The starting design is a 124-residue nanobody that lies against a largely helical face of the La-type RNA-binding domain of LHP1 from Cryptococcus neoformans var. grubii.

Target sequence: VPNLDPLRFYVLGQVEYYFSMQNLAMDFFLRQQMDSEGWIDIAMIASFNRIKSLTPETSIVRECMILSNYLEVREDKVRLSGAESHRWVLP

Starting nanobody: QVQLQESGGGLVQPGSSLRLSCAASGFDFGESFMHWVRQAPGKGPEWVSSIALVGSVTNYATSVKGRFSISRDNPSKTLYLQMNSLRPEDSAVYYCARSPDYIGLFDIEFLDYRGQGTQVTVSS

Folding the sequences together gives this model.
């Protein structure tokens, strides 16, 4: 697997962290942004300070999300893929 | 009191394998990008590999790609480097490091080093 350029390495790594079990177990703000099917606006993720410090371009964030085996991208939204997609949705 | 403590080095023959460990404490390991850097006598530091927070995104120096494998176990706050098919040119002190909070940093001189390193010597 080829290396990612540094920008995409950091963006993808940070985004996967937000959607990790380590983060989601305690990140109620992010879980509040999920719709009933687990979808969140990519623009919301791109607005986070750690992501904004890397890039102002939501399109780069979207491109990185598509590379992830953990995430599913549809139009302008993102969620955990597969069986985990609804796990963290708040009641 | 950030601490990083490398271990697992040794004297081995070419073709051998070693697994390095880096025990971390005093910071949020799971929120840190982690790196391995090595330094041979009389040379500057050389970046070896990096791993993102969750562990699925990794990068390697051309000289080690295909032979080395970086991994992390966030519950135990431990970073690893599996080194296979070792060569004499892999001989160095190996250090683990974390990225600073400012993520735009792509220069190994600005990484956060805290340990004494672990010596790897590959000789016939």
């Amino acid at each position: 697997v080829p290396n990612l350029d540094p920008l995409r390495f950091y963006v993808l790594g940070q985004v996967e962290y937000y959607f990790s079990m380590q983060n989601l177990a305690m990140d109620f703000f992010l879980r509040q942004q999920m719709d009933s099917e687990g979808w969140i606006d990519i623009a919301m993720i791109a607005s986070f300070n750690r992501i904004k410090s890397l890039t102002p371009e939501t399109s780069i964030v979207r491109e990185c999300m598509i590379l992830s085996n953990y995430l599913e991208v549809r139009e302008d939204k993102v969620r955990l893929s597969g069986a985990e997609s609804h796990r963290w949705v708040l009641p | 009191q950030v601490q990083l403590q490398e271990s697992g080095g040794g004297l081995v023959q070419p073709g051998s394998s070693l697994r390095l460990s880096c025990a971390a404490s005093g910071f949020d390991f799971g929120e840190s990008f982690m790196h391995w850097v090595r330094q041979a006598p009389g040379k500057g530091p050389e970046w070896v590999s990096s791993i993102a927070l969750v562990g699925s995104v990794t990068n390697y120096a051309t000289s080690v790609k295909g032979r080395f494998s970086i991994s992390r176990d966030n519950p135990s706050k431990t970073l690893y480097l599996q080194m296979n098919s070792l060569r004499p040119e892999d001989s160095a002190v190996y250090y683990c490091a974390r990225s600073p909070d400012y993520i735009g940093l792509f220069d190994i001189e600005f990484l956060d080093y805290r340990g004494q390193g672990t010596q790897v010597t590959v000789s016939s």

Every structure and outcome described here is computed, and none has been checked by experiment. Residues are numbered sequentially along each chain, not by an antibody convention.

At the centre, binder Phe33 in CDR1 rests on target Phe9, Tyr10 and Gly13. To one side, binder Glu31, Leu53 and Val54 gather around target Tyr17, while binder Ser56 hydrogen-bonds to target Glu16. To the other, Asn59 in CDR2 and framework residues Tyr60 and Lys65 hydrogen-bond to the target's N-terminal loop. CDR3 meets target Pro6 and Tyr10. Each trial modifies the working design, the best one so far, and is compared with it.

Trial 1 makes E31V, L53P and F106Y, and the result ranks higher, becoming the working design. Binder Val31 gives up glutamate's hydrogen bond to target Tyr17 but still lies against that residue, as does Pro53 in place of leucine. Binder Tyr106 keeps the contact with target Pro6. Compact nonpolar side chains may suit the Tyr17 ring, although no single substitution can be credited.

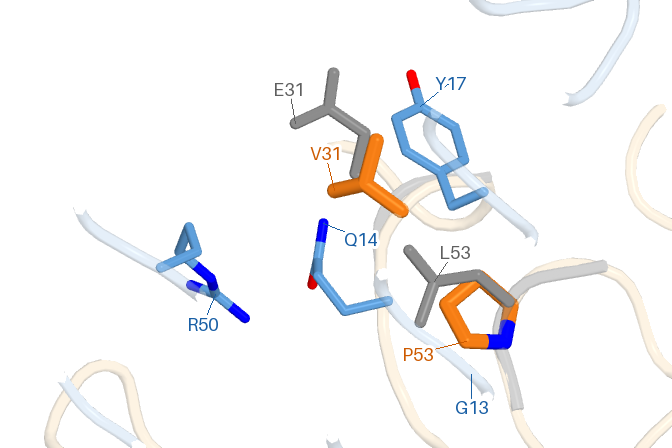
L53P and E31V near target Gly13, Gln14 and Tyr17, with old side chains gray, new ones orange and target residues blue. Throughout, dashed lines are the polar contacts of just the one model drawn; only those that persist from model to model count as bonds in the text.

Trial 2 combines G30H, F33D and V57H, giving a far poorer predicted binder. The model finds no reliable placement for it. Binder Gly30 had only grazed the target, but Phe33 covered the central helix and Val57 met target Phe9 and Leu12. Putting charged or polar groups on this nonpolar surface is a plausible cause.

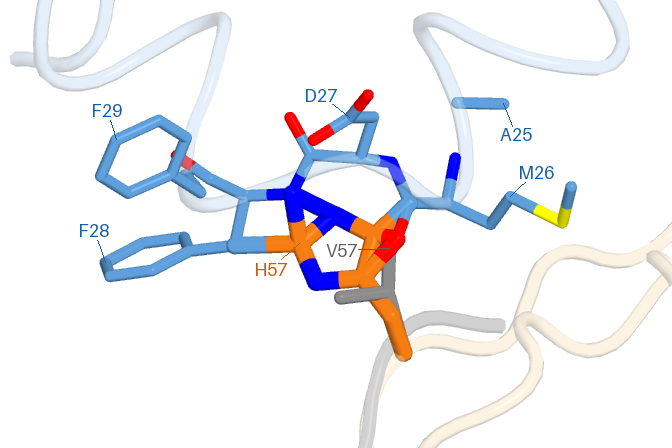
V57H, with the old binder laid onto the new pose, beside target Met26, Asp27, Phe28 and Phe29.

With G30S, A52S and S56H, trial 3 is more likely to bind, by the model, and all three are carried forward. Binder Ser30 supplies a hydrogen bond to target Gln22 that glycine lacked. Binder His56 retains serine's hydrogen bond to target Glu16 and its contact with Tyr70, and also packs against Glu16. Binder Ser52, like alanine, only skims target Phe9 and Gly13. The gain may come from fuller contact at the edges of the site.

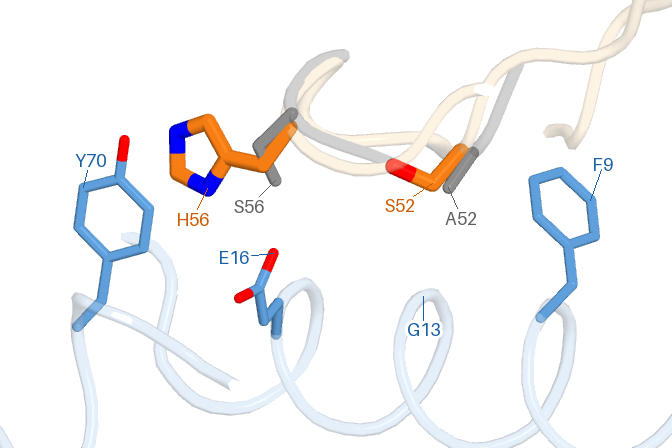
S56H and A52S with target Phe9, Gly13, Glu16 and Tyr70.

In trial 4, H56I and N59I are together predicted to be harmless, but bring no gain and are not kept. Binder Ile56 and Ile59 lose the hydrogen bonds to target Glu16 and the Leu4 backbone, respectively, while packing against those same residues. CDR3 contacts with target Tyr10 and Pro6 also lapse. Nonpolar contact may be compensating for the missing bonds.

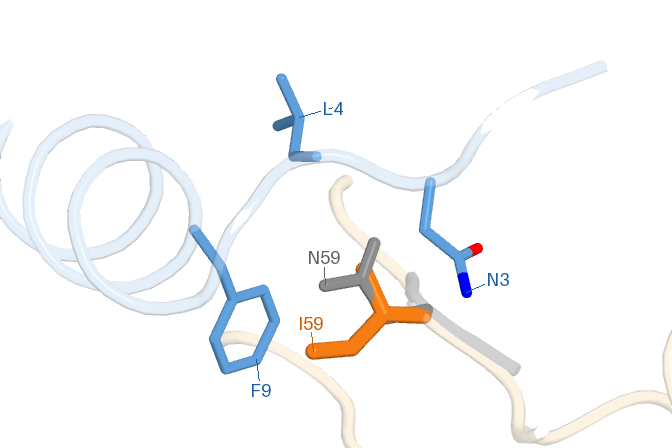
N59I beside target Asn3, Leu4 and Phe9.

Trial 5 introduces F33L, S52Y and Y102N and ranks far lower. No dependable complex emerges. Binder Tyr102 had no consistent partner, so suspicion falls on the centre: leucine lacks the broad ring of Phe33, and a tyrosine at position 52 may not fit beside target Phe9 and Gly13.

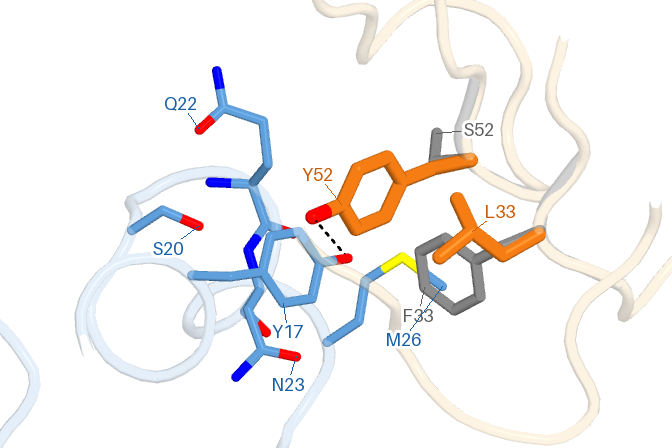
S52Y and F33L, with the old binder laid onto the new pose, near target Tyr17, Gln22 and Met26.

The substitutions of trial 6, P53F, H56S and Y106G, are jointly predicted to be very harmful. Binder Phe53 reaches target Tyr17 but loses proline's contact with Gly13, Ser56 bonds to target Glu16 without packing against it, and Gly106 leaves target Pro6 nearly uncovered. Binder Asn59 also parts from target Phe9. The interface appears to thin in several places at once.

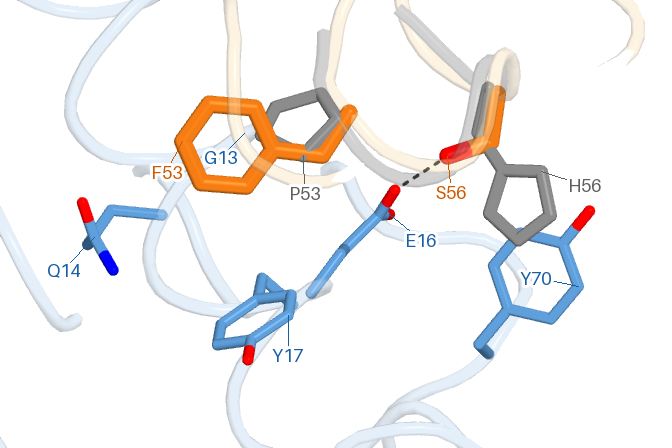
H56S and P53F with target Gly13, Glu16, Tyr17 and Tyr70.

Trial 7 makes H56S alone and ranks about the same, so His56 stays. Serine keeps the hydrogen bond to target Glu16 and the contact with Tyr70. Some packing on target Glu16, Tyr17 and Phe9 is lost, while binder Asp101 gains a salt bridge to target Arg50. This tolerance points to P53F, Y106G or the combination as the trouble in trial 6.

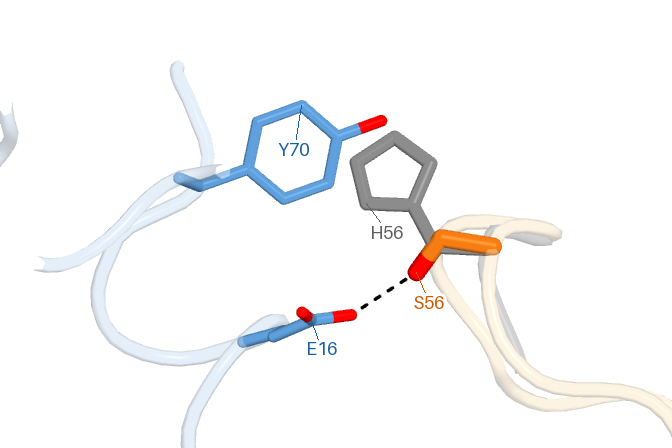
H56S beside target Glu16 and Tyr70.

Trial 8, carrying V31W, H56D and I103L, is far less likely to bind, by the model. Its position on the target is unresolved. Aspartate at binder position 56 could repel target Glu16, and tryptophan could crowd target Tyr17 where valine fitted. The effect of replacing binder Ile103, which touched target Tyr10 and Leu54, cannot be separated out.

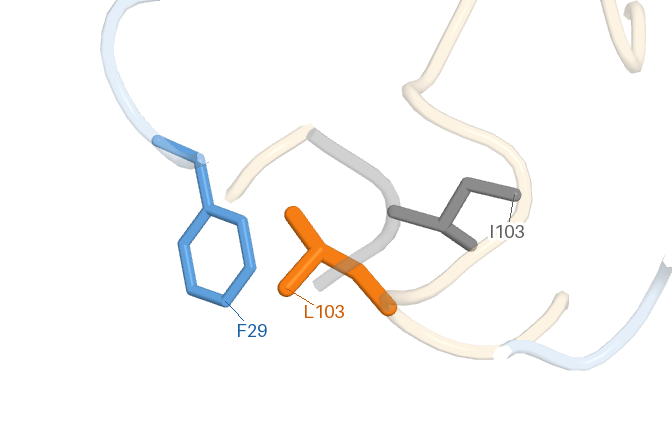
I103L, with the old binder laid onto the new pose, near target Phe29.

In trial 9, V57L is predicted to be slightly helpful and joins the working design. Binder Leu57 keeps valine's contacts with target Phe9 and Leu12 and extends to Leu4. Since nothing else is substituted, the gain belongs to this position, probably because the longer side chain fills the hydrophobic patch between loop and helix more completely.

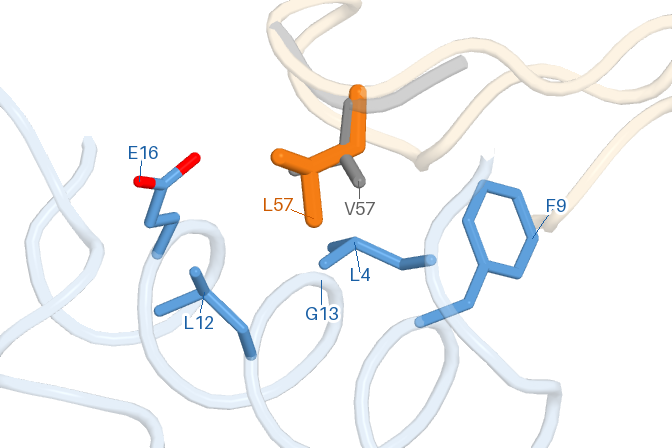
V57L among target Leu4, Phe9 and Leu12.

Trial 10 brings together H56S, S99D and G104P; the ranking hardly moves, and none is retained. Binder Ser56 holds only the hydrogen bond to target Glu16. Binder Asp99 preserves serine's bond to target Tyr10 and adds packing there, as Leu105 also settles against that tyrosine, while Pro104 loses glycine's faint contact. Small gains and losses may cancel.

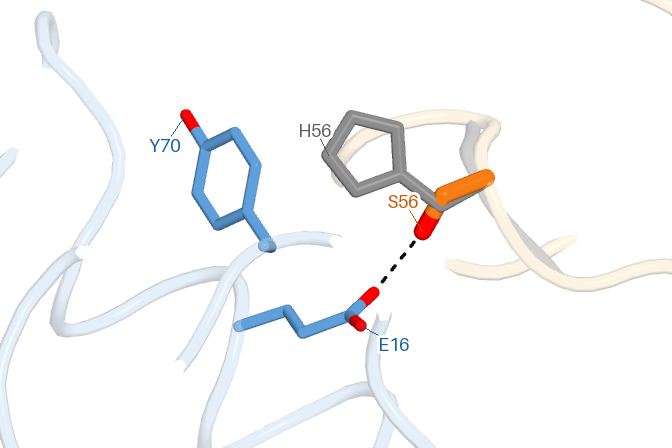
H56S with target Glu16 and Tyr70.

F33T, L57I and N59Q make trial 11 a much poorer predicted binder. Binder Thr33 no longer reaches target Gly13, and Ile57 misses target Leu4, although Gln59 reproduces asparagine's contacts. Binder Pro53 also leaves target Tyr17. Side chains that branch close to the backbone at 33 and 57 may cover this surface less well.

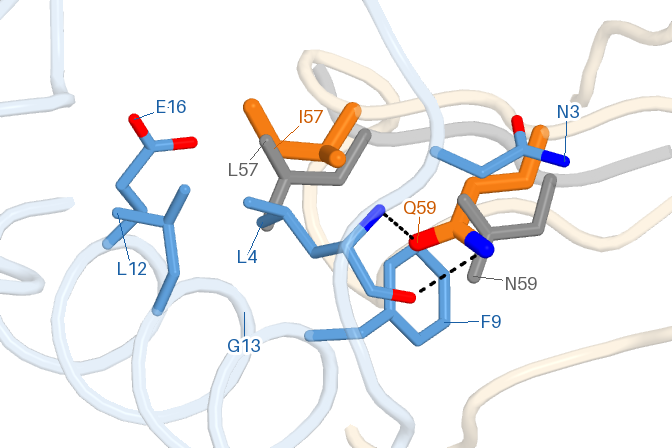
L57I and N59Q near target Asn3, Leu4, Phe9 and Leu12.

Trial 12 makes V54N, N59L and L105F, and ranks far below the working design. Binder Asn54 exchanges packing on target Glu16 and Tyr17 for a hydrogen bond to Glu16, while His56 loses its own bond to that glutamate. Binder Leu59 cannot make asparagine's bond to the target Leu4 backbone, and position 105 remains marginal. The new polar contacts apparently fail to repay what is lost.

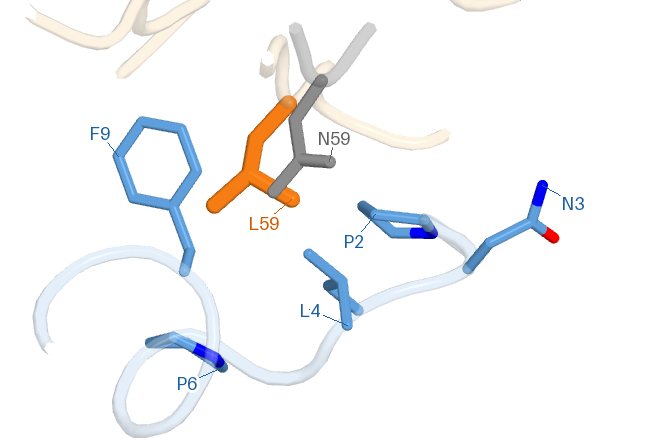
N59L beside target Pro2, Asn3, Leu4 and Phe9.

Trial 13 pairs S30Q with Y106F, yielding a slightly better predicted binder that becomes the working design. Binder Gln30 lies against target Gln22 instead of hydrogen-bonding to it. Position 106 returns to its original phenylalanine, keeping target Pro6 but releasing Tyr10. These contacts do not clearly explain the small gain.

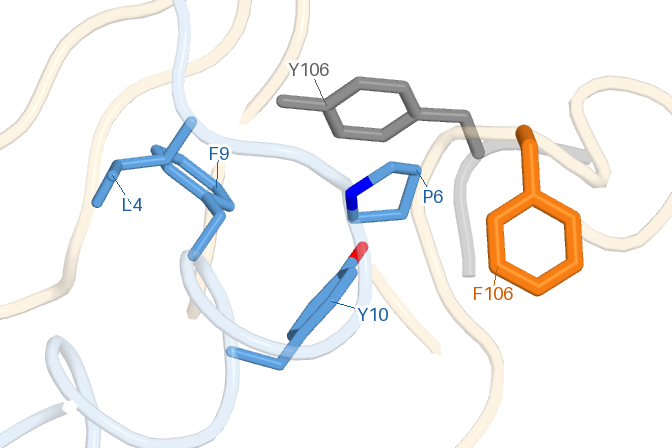
Y106F with target Pro6, Phe9 and Tyr10.

For trial 14, the combination of P53F, L57H and S99W is predicted to be severely harmful. The model cannot place the nanobody with confidence. Histidine is more polar than the leucine that met target Leu4, Phe9 and Leu12, and large rings replace binder Pro53 over target Gly13 and binder Ser99 at target Tyr10. Polarity, crowding or both could be responsible.

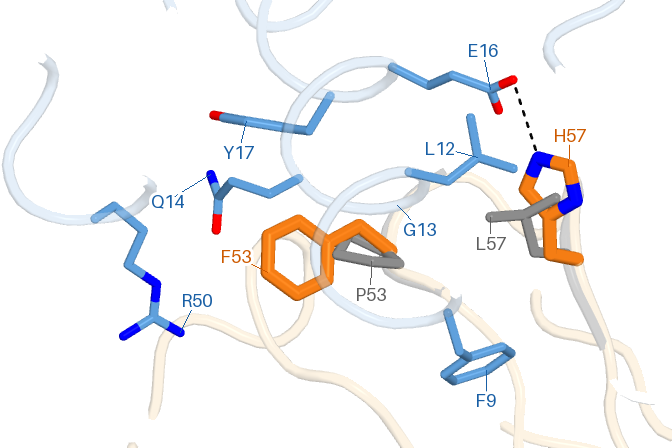
L57H and P53F with target Phe9, Leu12, Gly13 and Tyr17.

Trial 15, with N59L and I103L, is probably a poorer predicted binder and is set aside. Neither residue at binder position 103 makes steady contact here. Binder Leu59 touches target Leu4 and Phe9 but loses Asn3 and the backbone hydrogen bond, and binder Tyr60 and Lys65 lose their bonds to the same loop. Since isoleucine at 59 is tolerated in trial 4, this wider release may matter more than asparagine's own bond.

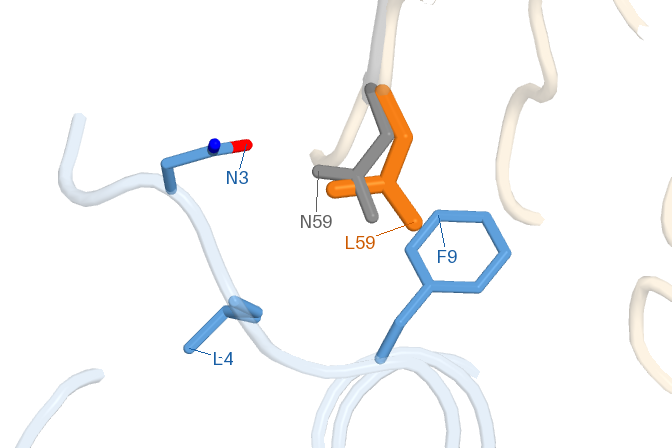
N59L near target Asn3, Leu4 and Phe9.

Trial 16 introduces F33Y and H35F and ranks lower. Binder Tyr33 keeps phenylalanine's packing and adds hydrogen bonds to the target backbone at Tyr10 and Gln14, while position 35 still only brushes Tyr10. However, binder Pro53, Leu57 and Ser99 lose their respective contacts with target Tyr17, Leu4 and Tyr10. Accommodating the larger residues may disturb the surrounding fit.

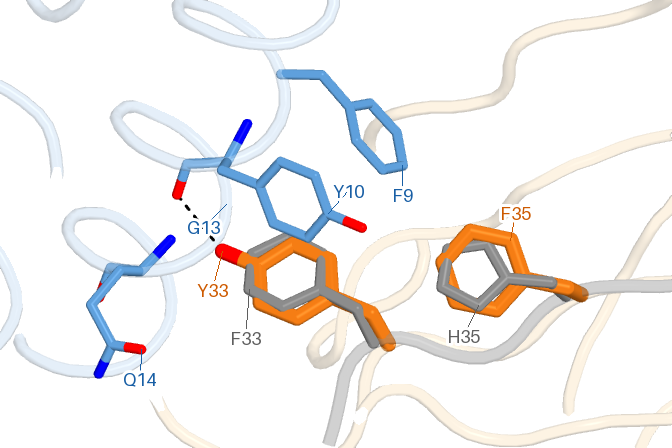
F33Y and H35F with target Phe9, Tyr10, Gly13 and Gln14.

After H56S, L57A and L105F, the design in trial 17 is much less likely to bind, by the model. Binder Ala57 touches target Phe9 but falls short of Leu4 and Leu12. Binder Phe105 trades a backbone hydrogen bond to target Tyr10 for packing on Pro6, Phe9 and Tyr10, and CDR2 loses contacts with target Tyr17. Binder Ser56 still bonds to target Glu16 and is neutral alone in trial 7, making the other substitutions likelier causes.

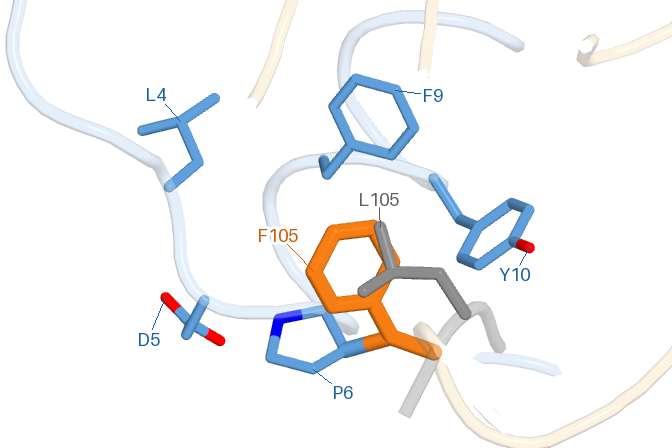
L105F beside target Pro6, Phe9 and Tyr10.

Trial 18 combines F33W, G104F and L105M and ranks far lower. No trustworthy arrangement of the two chains is found. Binder Phe33, Gly104 and Leu105 all lay near target Tyr10, so the added bulk at 33 and 104 may prevent a close approach to the helix.

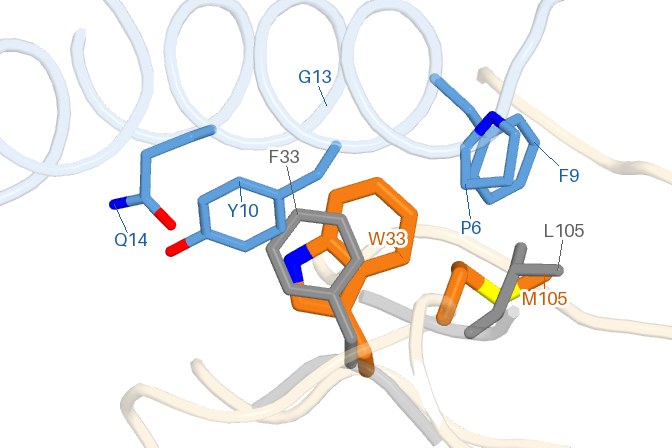
F33W and L105M with target Pro6, Phe9, Tyr10 and Gly13.

The best design overall is that of trial 13, which differs from the start by G30Q, E31V, A52S, L53P, S56H and V57L. It ranks far above the starting nanobody, and its interface is predicted with confidence.

Final nanobody: QVQLQESGGGLVQPGSSLRLSCAASGFDFQVSFMHWVRQAPGKGPEWVSSISPVGHLTNYATSVKGRFSISRDNPSKTLYLQMNSLRPEDSAVYYCARSPDYIGLFDIEFLDYRGQGTQVTVSS

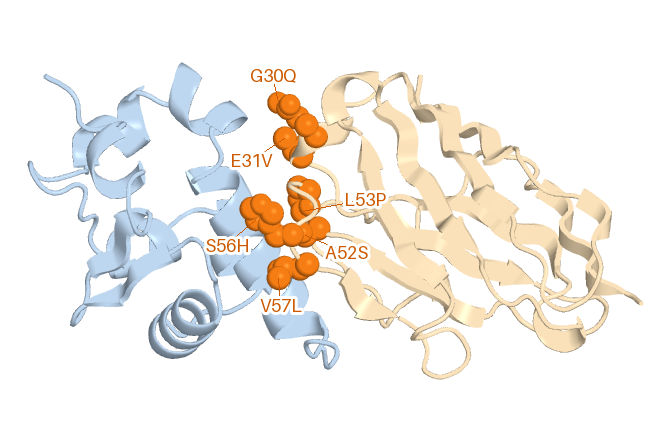
The final complex, with the target pale blue, the binder pale orange and side chains that differ from the start as orange spheres.

Against this target, the predictions favor close nonpolar cover of the helix from Phe9 to Tyr17. Phenylalanine is preferred at binder position 33, where it can lie over target Gly13; every design replacing it ranks lower, though each carries other substitutions too. Leucine at 57 has the most direct support, with a slight gain as it reaches target Leu4 alongside Phe9 and Leu12. Compact nonpolar residues at binder positions 31, 53 and 54 appear to suit target Tyr17.

Around this core, the predictions favor keeping the hydrogen bonds of binder Asn59, Tyr60 and Lys65 to the target's N-terminal loop, a small hydrogen-bonding residue at 99 for target Tyr10, and an aromatic ring at 106 for target Pro6. Binder position 56 is more permissive, accepting histidine, serine or isoleucine. The combined substitutions suggest avoiding an acid facing target Glu16, short or polar side chains at binder positions 33 and 57, and large rings in place of the compact binder residues at 31, 52, 53, 99 and 104.